# Designing a nanobody against an AIG2-like gamma-glutamyl cyclotransferase

How does a binder cover nonpolar side chains while satisfying the charges and backbone groups between them? That is the problem at this site on an AIG2-like gamma-glutamyl cyclotransferase from Gammaproteobacteria, where leucines, methionines and prolines lie beside glutamates and an arginine.

Target sequence: MDWYFAYGSNMNPARMQARGLMVLEAMPGCLPGYSLCFNKRAMDRAPGRAYANIRHARQDQVEGVLYRLQDAGEIAKLDHFEGTPIYYSRECLPVMTAHGVQAAWVYIANPAFREEGLLPSKDYLAHLLAGRELLSEAYWSALAALPVHPD

Starting nanobody: QVQLVETGGGLVQAGGSLRLSCAASGNIPTITRMGWYRQAPGKQRELVAAIAYRGRTDYADSVQGRFTISRDNAKNAVYLQMNSLTPEDTAVYFCNARIINLNVPEGTADYWGQGTQVTVSS

Folding the sequences together gives this model.
């Protein structure tokens, strides 16, 4: 599987590159039947802070960046940064694109590390906002309006 | 691996209009950003207008309000409508296609057309 769907901070291509990910292209992708949330505990930050996650939601969808990785082995680099299989697990899900459905890796937070009432930090949210060129204006504006954890 | 073909250049009198077209062909990954640059004799190539996959636009100050960029993602094409042309717009106009490629230090692969001459006479 050479495809990876990013809905969190990895929507920022500079973050992907800093993490050593070899990427050949990026395009808009949409994951219907899920909603974006911020309920994965940021284990490397002070309490109250969250990273992005998705949850089932029949009438919603998640926009993101669909990356074509250099090869099928490349996803293992992300496992390190996602703390897989402890904090996030990855699943192969059908991602909708302008060219049809593309199967892709998607990271989903394991239940043990989910907590409600958390907020992303401003710096973390900025990574999501850096995906602007590949997000719809409505979706990006909704992200830009999200509450952030006070520093 | 991405080939860009420009059309629509030519000679026009000041105050006139031209429409440039550029289409990408070949084995085409998703083009994140398309645009037009220009280079007048003895000058460096400069941005004229650019447009993101989802439609966000950028314009050089010197063309704002006179030029309009658009793209057709299904055709992998970008267009530049140039109105109210002046002799200062005389240049070779180049089409650019930018693809995210994180295997190079720049984080992008840029592809260029051969250029089309626009000449605006007074």
């Amino acid at each position: 599987m050479d495809w990876y769907f990013a809905y969190g901070s990895n929507m920022n291509p500079a973050r992907m590159q800093a993490r050593g990910l070899m990427v050949l292209e990026a395009m808009p992708g949409c994951l219907p039947g899920y909603s974006l949330c911020f309920n994965k505990r940021a284990m490397d930050r002070a309490p109250g802070r969250a990273y992005a996650n998705i949850r089932h939601a029949r009438q919603d969808q998640v926009e993101g960046v669909l990356y074509r990785l250099q090869d099928a082995g490349e996803i293992a680099k992300l496992d390190h940064f996602e703390g897989t299989p402890i904090y996030y697990s990855r699943e192969c899900l059908p991602v909708m694109t302008a060219h049809g459905v593309q199967a892709a890796w998607v990271y989903i937070a394991n239940p043990a590390f989910r907590e409600e009432g958390l907020l992303p930090s401003k710096d973390y949210l900025a990574h999501l906002l850096a995906g602007r060129e590949l997000l719809s204006e409505a979706y990006w504006s909704a992200l830009a309006a999200l509450p952030v954890h006070p520093d | 691996q991405v080939q860009l073909v420009e059309t629509g250049g030519g000679l026009v009198q000041a105050g006139g209009s031209l429409r440039l077209s550029c289409a990408a062909s070949g084995n085409i990954p998703t083009i994140t950003r398309m645009g037009w640059y220009r280079q007048a004799p003895g000058k460096q190539r400069e941005l004229v207008a650019a447009i993101a996959y989802r439609g966000r636009t950028d314009y050089a100050d010197s063309v704002q309000g006179r030029f309009t960029i658009s793209r057709d993602n299904a055709k992998n094409a970008v267009y530049l409508q140039m109105n109210s042309l002046t002799p200062e717009d005389t240049a070779v106009y180049f089409c650019n296609a930018r693809i995210i490629n994180l295997n190079v230090p720049e984080g992008t692969a840029d592809y260029w057309g051969q250029g089309t001459q626009v000449t605006v006479s007074s």

All structures and outcomes here are computed, and experiments might tell a different story. Each step mutates the reference, meaning the best design so far, and is compared with it. Mutations are always in the binder, whose binding loops are CDR1, CDR2 and CDR3.

Step 1. What happens when CDR3 receives N101Y and L102A together? Prediction: The calculation strongly disfavors the pair. In the reference, binder N101 grazes target V23 and L24, while binder L102 rests against target P13, M16, Q17 and V23, its backbone hydrogen-bonding to the last two. The variant has no reliable bound structure. Lost leucine packing is a plausible cause, but the two mutations cannot be separated.

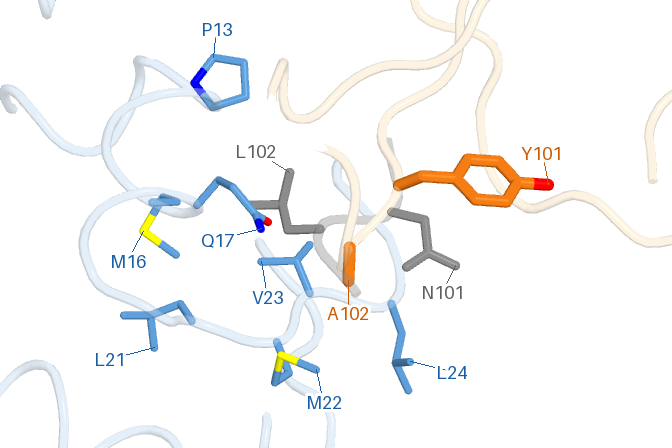
N101Y and L102A near target P13, M16, Q17, V23 and L24, with old side chains gray, new ones orange and target residues blue. These views use one predicted model apiece and draw its polar contacts as dashes; a bond that most other predictions lack is treated as absent in the text.

Step 2. How does L102M fare? Prediction: It is favored and becomes the reference. Methionine keeps contact with target M16, Q17 and V23 and adds L21 and M22, giving up P13 and both backbone hydrogen bonds. Its flexible, unbranched chain may fit this largely nonpolar patch better. CDR1 also adjusts, with binder T30 trading a hydrogen bond to target E25 for one to the backbone of A26.

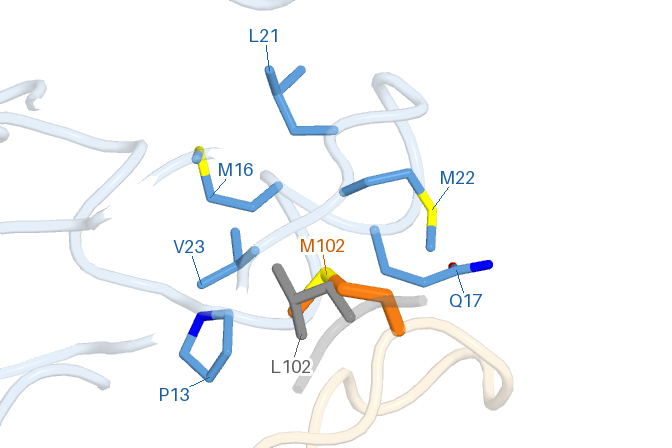
L102M among target P13, M16, Q17, L21, M22 and V23.

Step 3. What does E106M do, further along CDR3? Prediction: The calculation disfavors it. Binder E106 makes a backbone-to-backbone hydrogen bond with target A14, whereas methionine only brushes target Q17. The salt bridge from binder R56 to target E133 also disappears. Since methionine has the same backbone groups, the side chain probably influences how the loop sits.

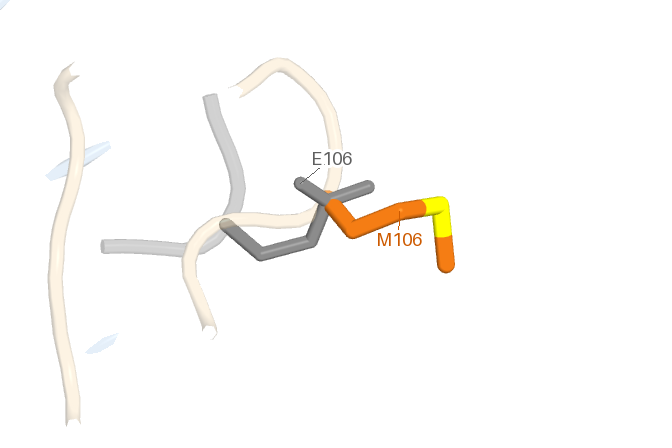
E106M, with the old binder laid onto the new pose and no target residue close enough to draw.

Step 4. And E106I at the same position? Prediction: This mutation is strongly disfavored. The reference has its backbone bond to target A14, but the variant cannot be placed on the target with confidence. Both nonpolar replacements may disturb the loop, isoleucine more so because it branches next to the backbone.

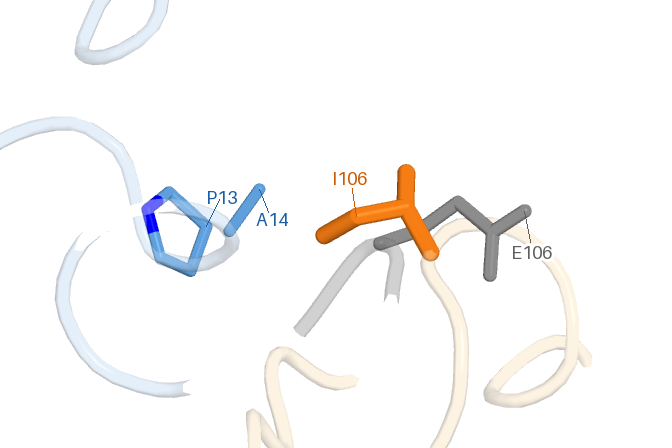
E106I near target P13 and A14, with the variant laid onto the earlier design's pose.

Step 5. What follows from G107F in CDR3? Prediction: It is heavily disfavored by the calculation. Binder G107 lies just within reach of target P13, A14 and Q17, and with phenylalanine no dependable complex emerges. There may be no room for a ring, or the loop may need glycine's backbone freedom.

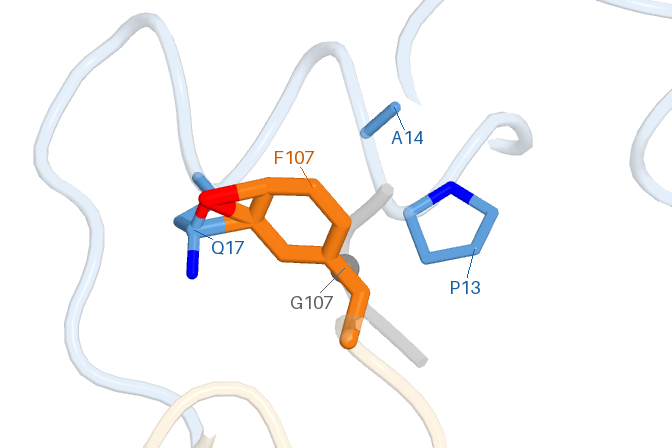
G107F beside target P13, A14 and Q17.

Step 6. How does CDR1 respond to P29I? Prediction: The calculation strongly favors it, and it joins L102M in the reference. Proline only skims target L24, while isoleucine settles against target V23 and E25. Binder M102 also gains target P13, though binder I100 loses target A26. A larger nonpolar side chain and a less constrained backbone probably help the loop lie along the target strand.

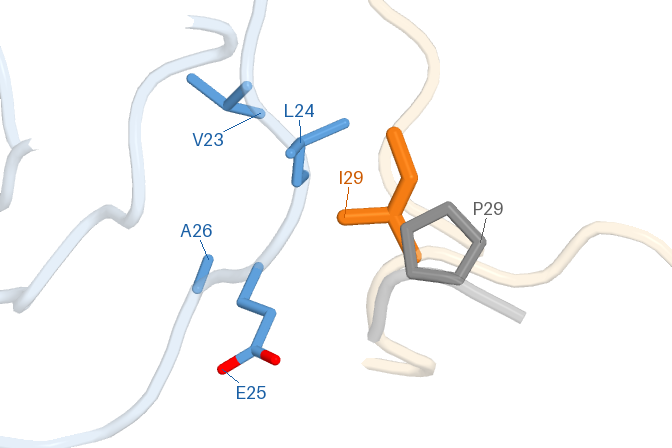
P29I alongside target V23, L24, E25 and A26.

Step 7. What about T30I next door? Prediction: The mutation is disfavored. Isoleucine keeps contact with target A26 and reaches L134, but lacks threonine's hydrogen bond to the A26 backbone. Although CDR3 gains contacts, binder R33 and A52 stop packing against target E133, and binder R54 leaves target P28. In this sequence, the losses seem to outweigh the gains.

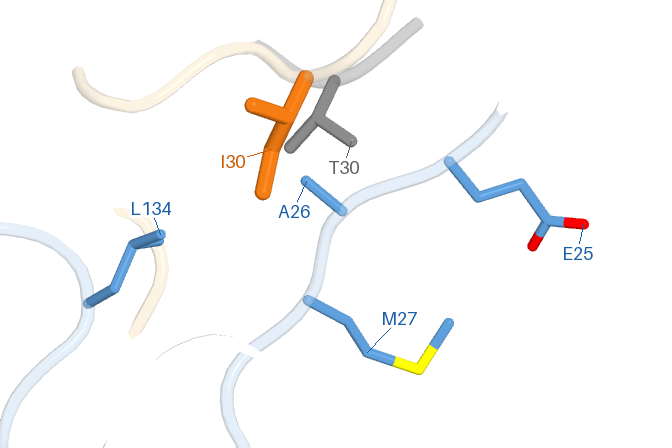
T30I near target E25, A26, M27 and L134.

Step 8. What if T30I is combined with D58E in CDR2? Prediction: The combination is disfavored too. Binder I30 again exchanges its hydrogen bond for contact with target L134, and the same packing against target E133 and P28 is lost. Binder position 58 has no lasting target contact with either acid, and lengthening it brings no evident rescue.

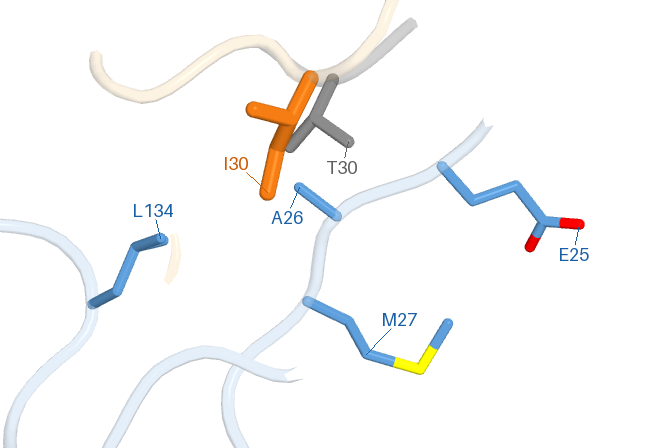
T30I in the double mutant, with target E25, A26, M27 and L134.

Step 9. What is the effect of T108M in CDR3? Prediction: The calculation is about neutral, so the reference stands. Both side chains lean on target P13, and binder E106 picks up contacts with target A14 and Q17. The longer side chain finds no new partner, which may explain the lack of benefit.

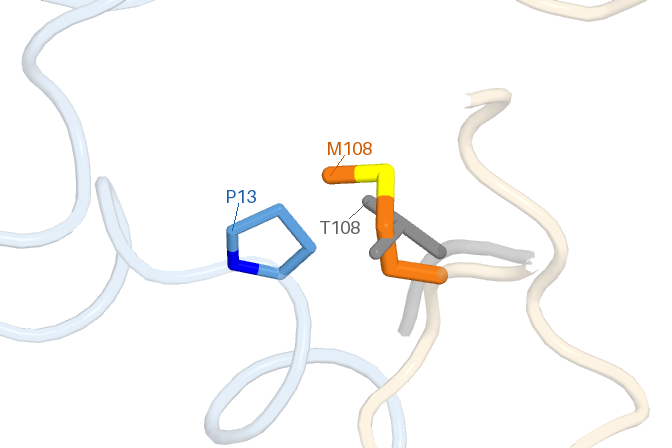
T108M next to target P13.

Step 10. How does R54Y in CDR2 compare? Prediction: It is disfavored by a wide margin. Both residues lie against target P28, L134, L135 and S136, but only arginine forms a salt bridge with target E63 and a hydrogen bond to the L134 backbone. Tyrosine apparently occupies the space without replacing these polar links, and a new backbone bond from binder Y53 to target E133 does not compensate.

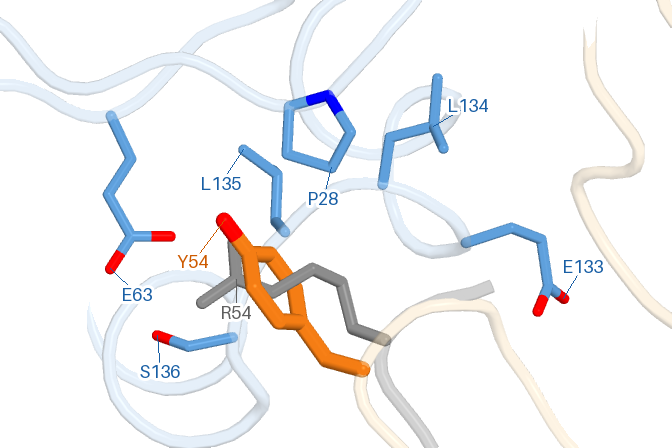
R54Y among target P28, E63, L134, L135 and S136.

Step 11. And R54N? Prediction: It is neither clearly favored nor disfavored, and the reference keeps arginine. Asparagine gives up the bridge to target E63 but hydrogen-bonds to target E137 and the backbones of R132 and L135, while its own backbone pairs with that of target E133. These bonds seem to offset the losses here and elsewhere, suggesting that the position needs polar partners more than positive charge itself.

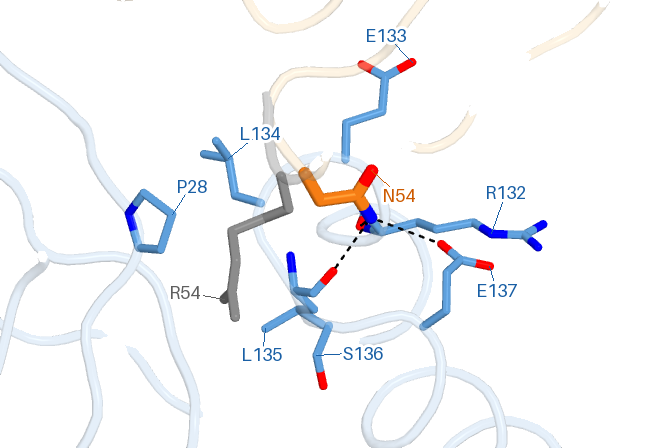
R54N near target R132, E133, L135 and E137.

Step 12. What comes of T32K in CDR1 with Y53H in CDR2? Prediction: Together they are strongly disfavored. Binder T32 touches target E133, and lysine adds a salt bridge to it and a hydrogen bond to the target A130 backbone. Meanwhile, binder R56 loses its own bridge to E133. Histidine retains tyrosine's contacts with target P28 and L134. The contacts do not explain so large a penalty, and neither mutation can be singled out.

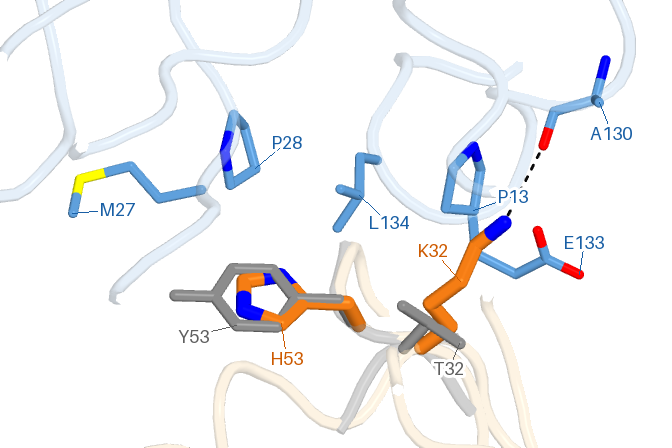
T32K and Y53H with target P28, A130, E133 and L134.

Step 13. What if T30I is paired with N101D in CDR3? Prediction: The pair is favored, and both mutations enter the reference. Binder I30 again trades its hydrogen bond for packing that spans target A26 and L134. This time, binder I29 also makes a backbone-to-backbone hydrogen bond with A26, and binder T32 reaches L134. Because T30I alone is disfavored against the same reference, N101D makes the difference in this pairing. Its effect is presumably indirect, since neither residue at position 101 holds a steady target contact.

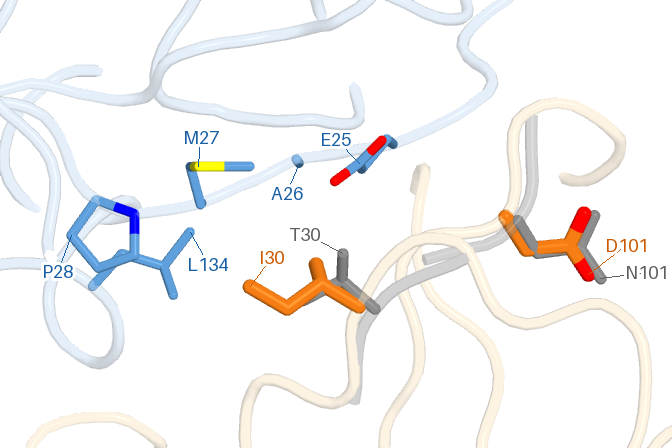
T30I and N101D, shown with target E25, A26, M27, P28 and L134.

Step 14. How do R54Y and R56F fare together in CDR2? Prediction: The calculation strongly disfavors them. The rings preserve most of the packing, but position 54 loses its links to target E63 and the L134 backbone, and position 56 loses its salt bridge to target E137. Binder I29 also loses its bond to target A26. Removing a positive charge near target R132 and gaining a bridge from binder R98 to target E133 appear insufficient compensation.

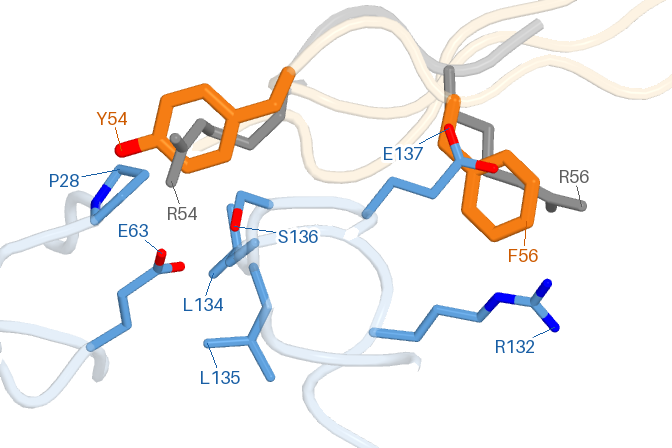
R54Y and R56F near target P28, E63, R132, L134 and E137.

Step 15. What does Y53S do in CDR2? Prediction: Serine is disfavored. It hydrogen-bonds to the backbone of target E133 but gives up tyrosine's packing against target P28 and L134, and binder I30 loses L134 as well. Covering this nonpolar patch seems to be worth more than the new bond.

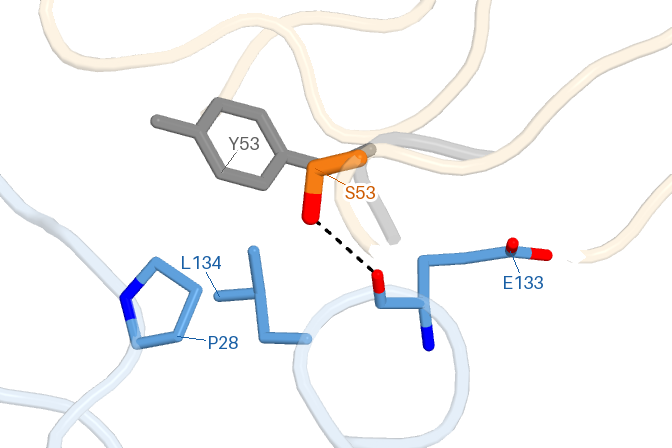
Y53S beside target P28, E133 and L134.

The best design overall comes from step 13 and carries P29I, T30I, N101D and L102M. The calculation strongly favors it over the starting nanobody and predicts its interface with confidence.

Final nanobody: QVQLVETGGGLVQAGGSLRLSCAASGNIIIITRMGWYRQAPGKQRELVAAIAYRGRTDYADSVQGRFTISRDNAKNAVYLQMNSLTPEDTAVYFCNARIIDMNVPEGTADYWGQGTQVTVSS

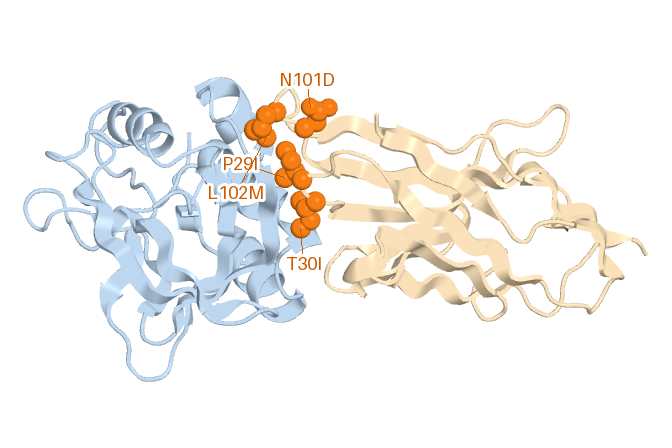
The final complex, with the target pale blue, the binder pale orange and side chains that differ from the start as orange spheres.

What does this target want from a binder? The predictions favor nonpolar coverage with a polar flank. Methionine at binder position 102 covers target P13, M16, Q17 and V23, isoleucine at 29 follows target V23 through A26, and tyrosine at 53 covers target P28 and L134. Isoleucine at binder position 30 links target A26 and L134, but is favored here only alongside N101D. On the polar flank, binder position 54 suits a hydrogen-bonding side chain, either arginine reaching target E63 or asparagine bonding to the nearby backbone, while binder R56 pairs with target E137.

The predictions argue against tyrosine at binder position 54, serine at 53, nonpolar replacements at 106 and a bulky ring at 107, as well as the pairs N101Y with L102A and T32K with Y53H. Weigh each new contact against what the rest of the modelled interface gives up to make it.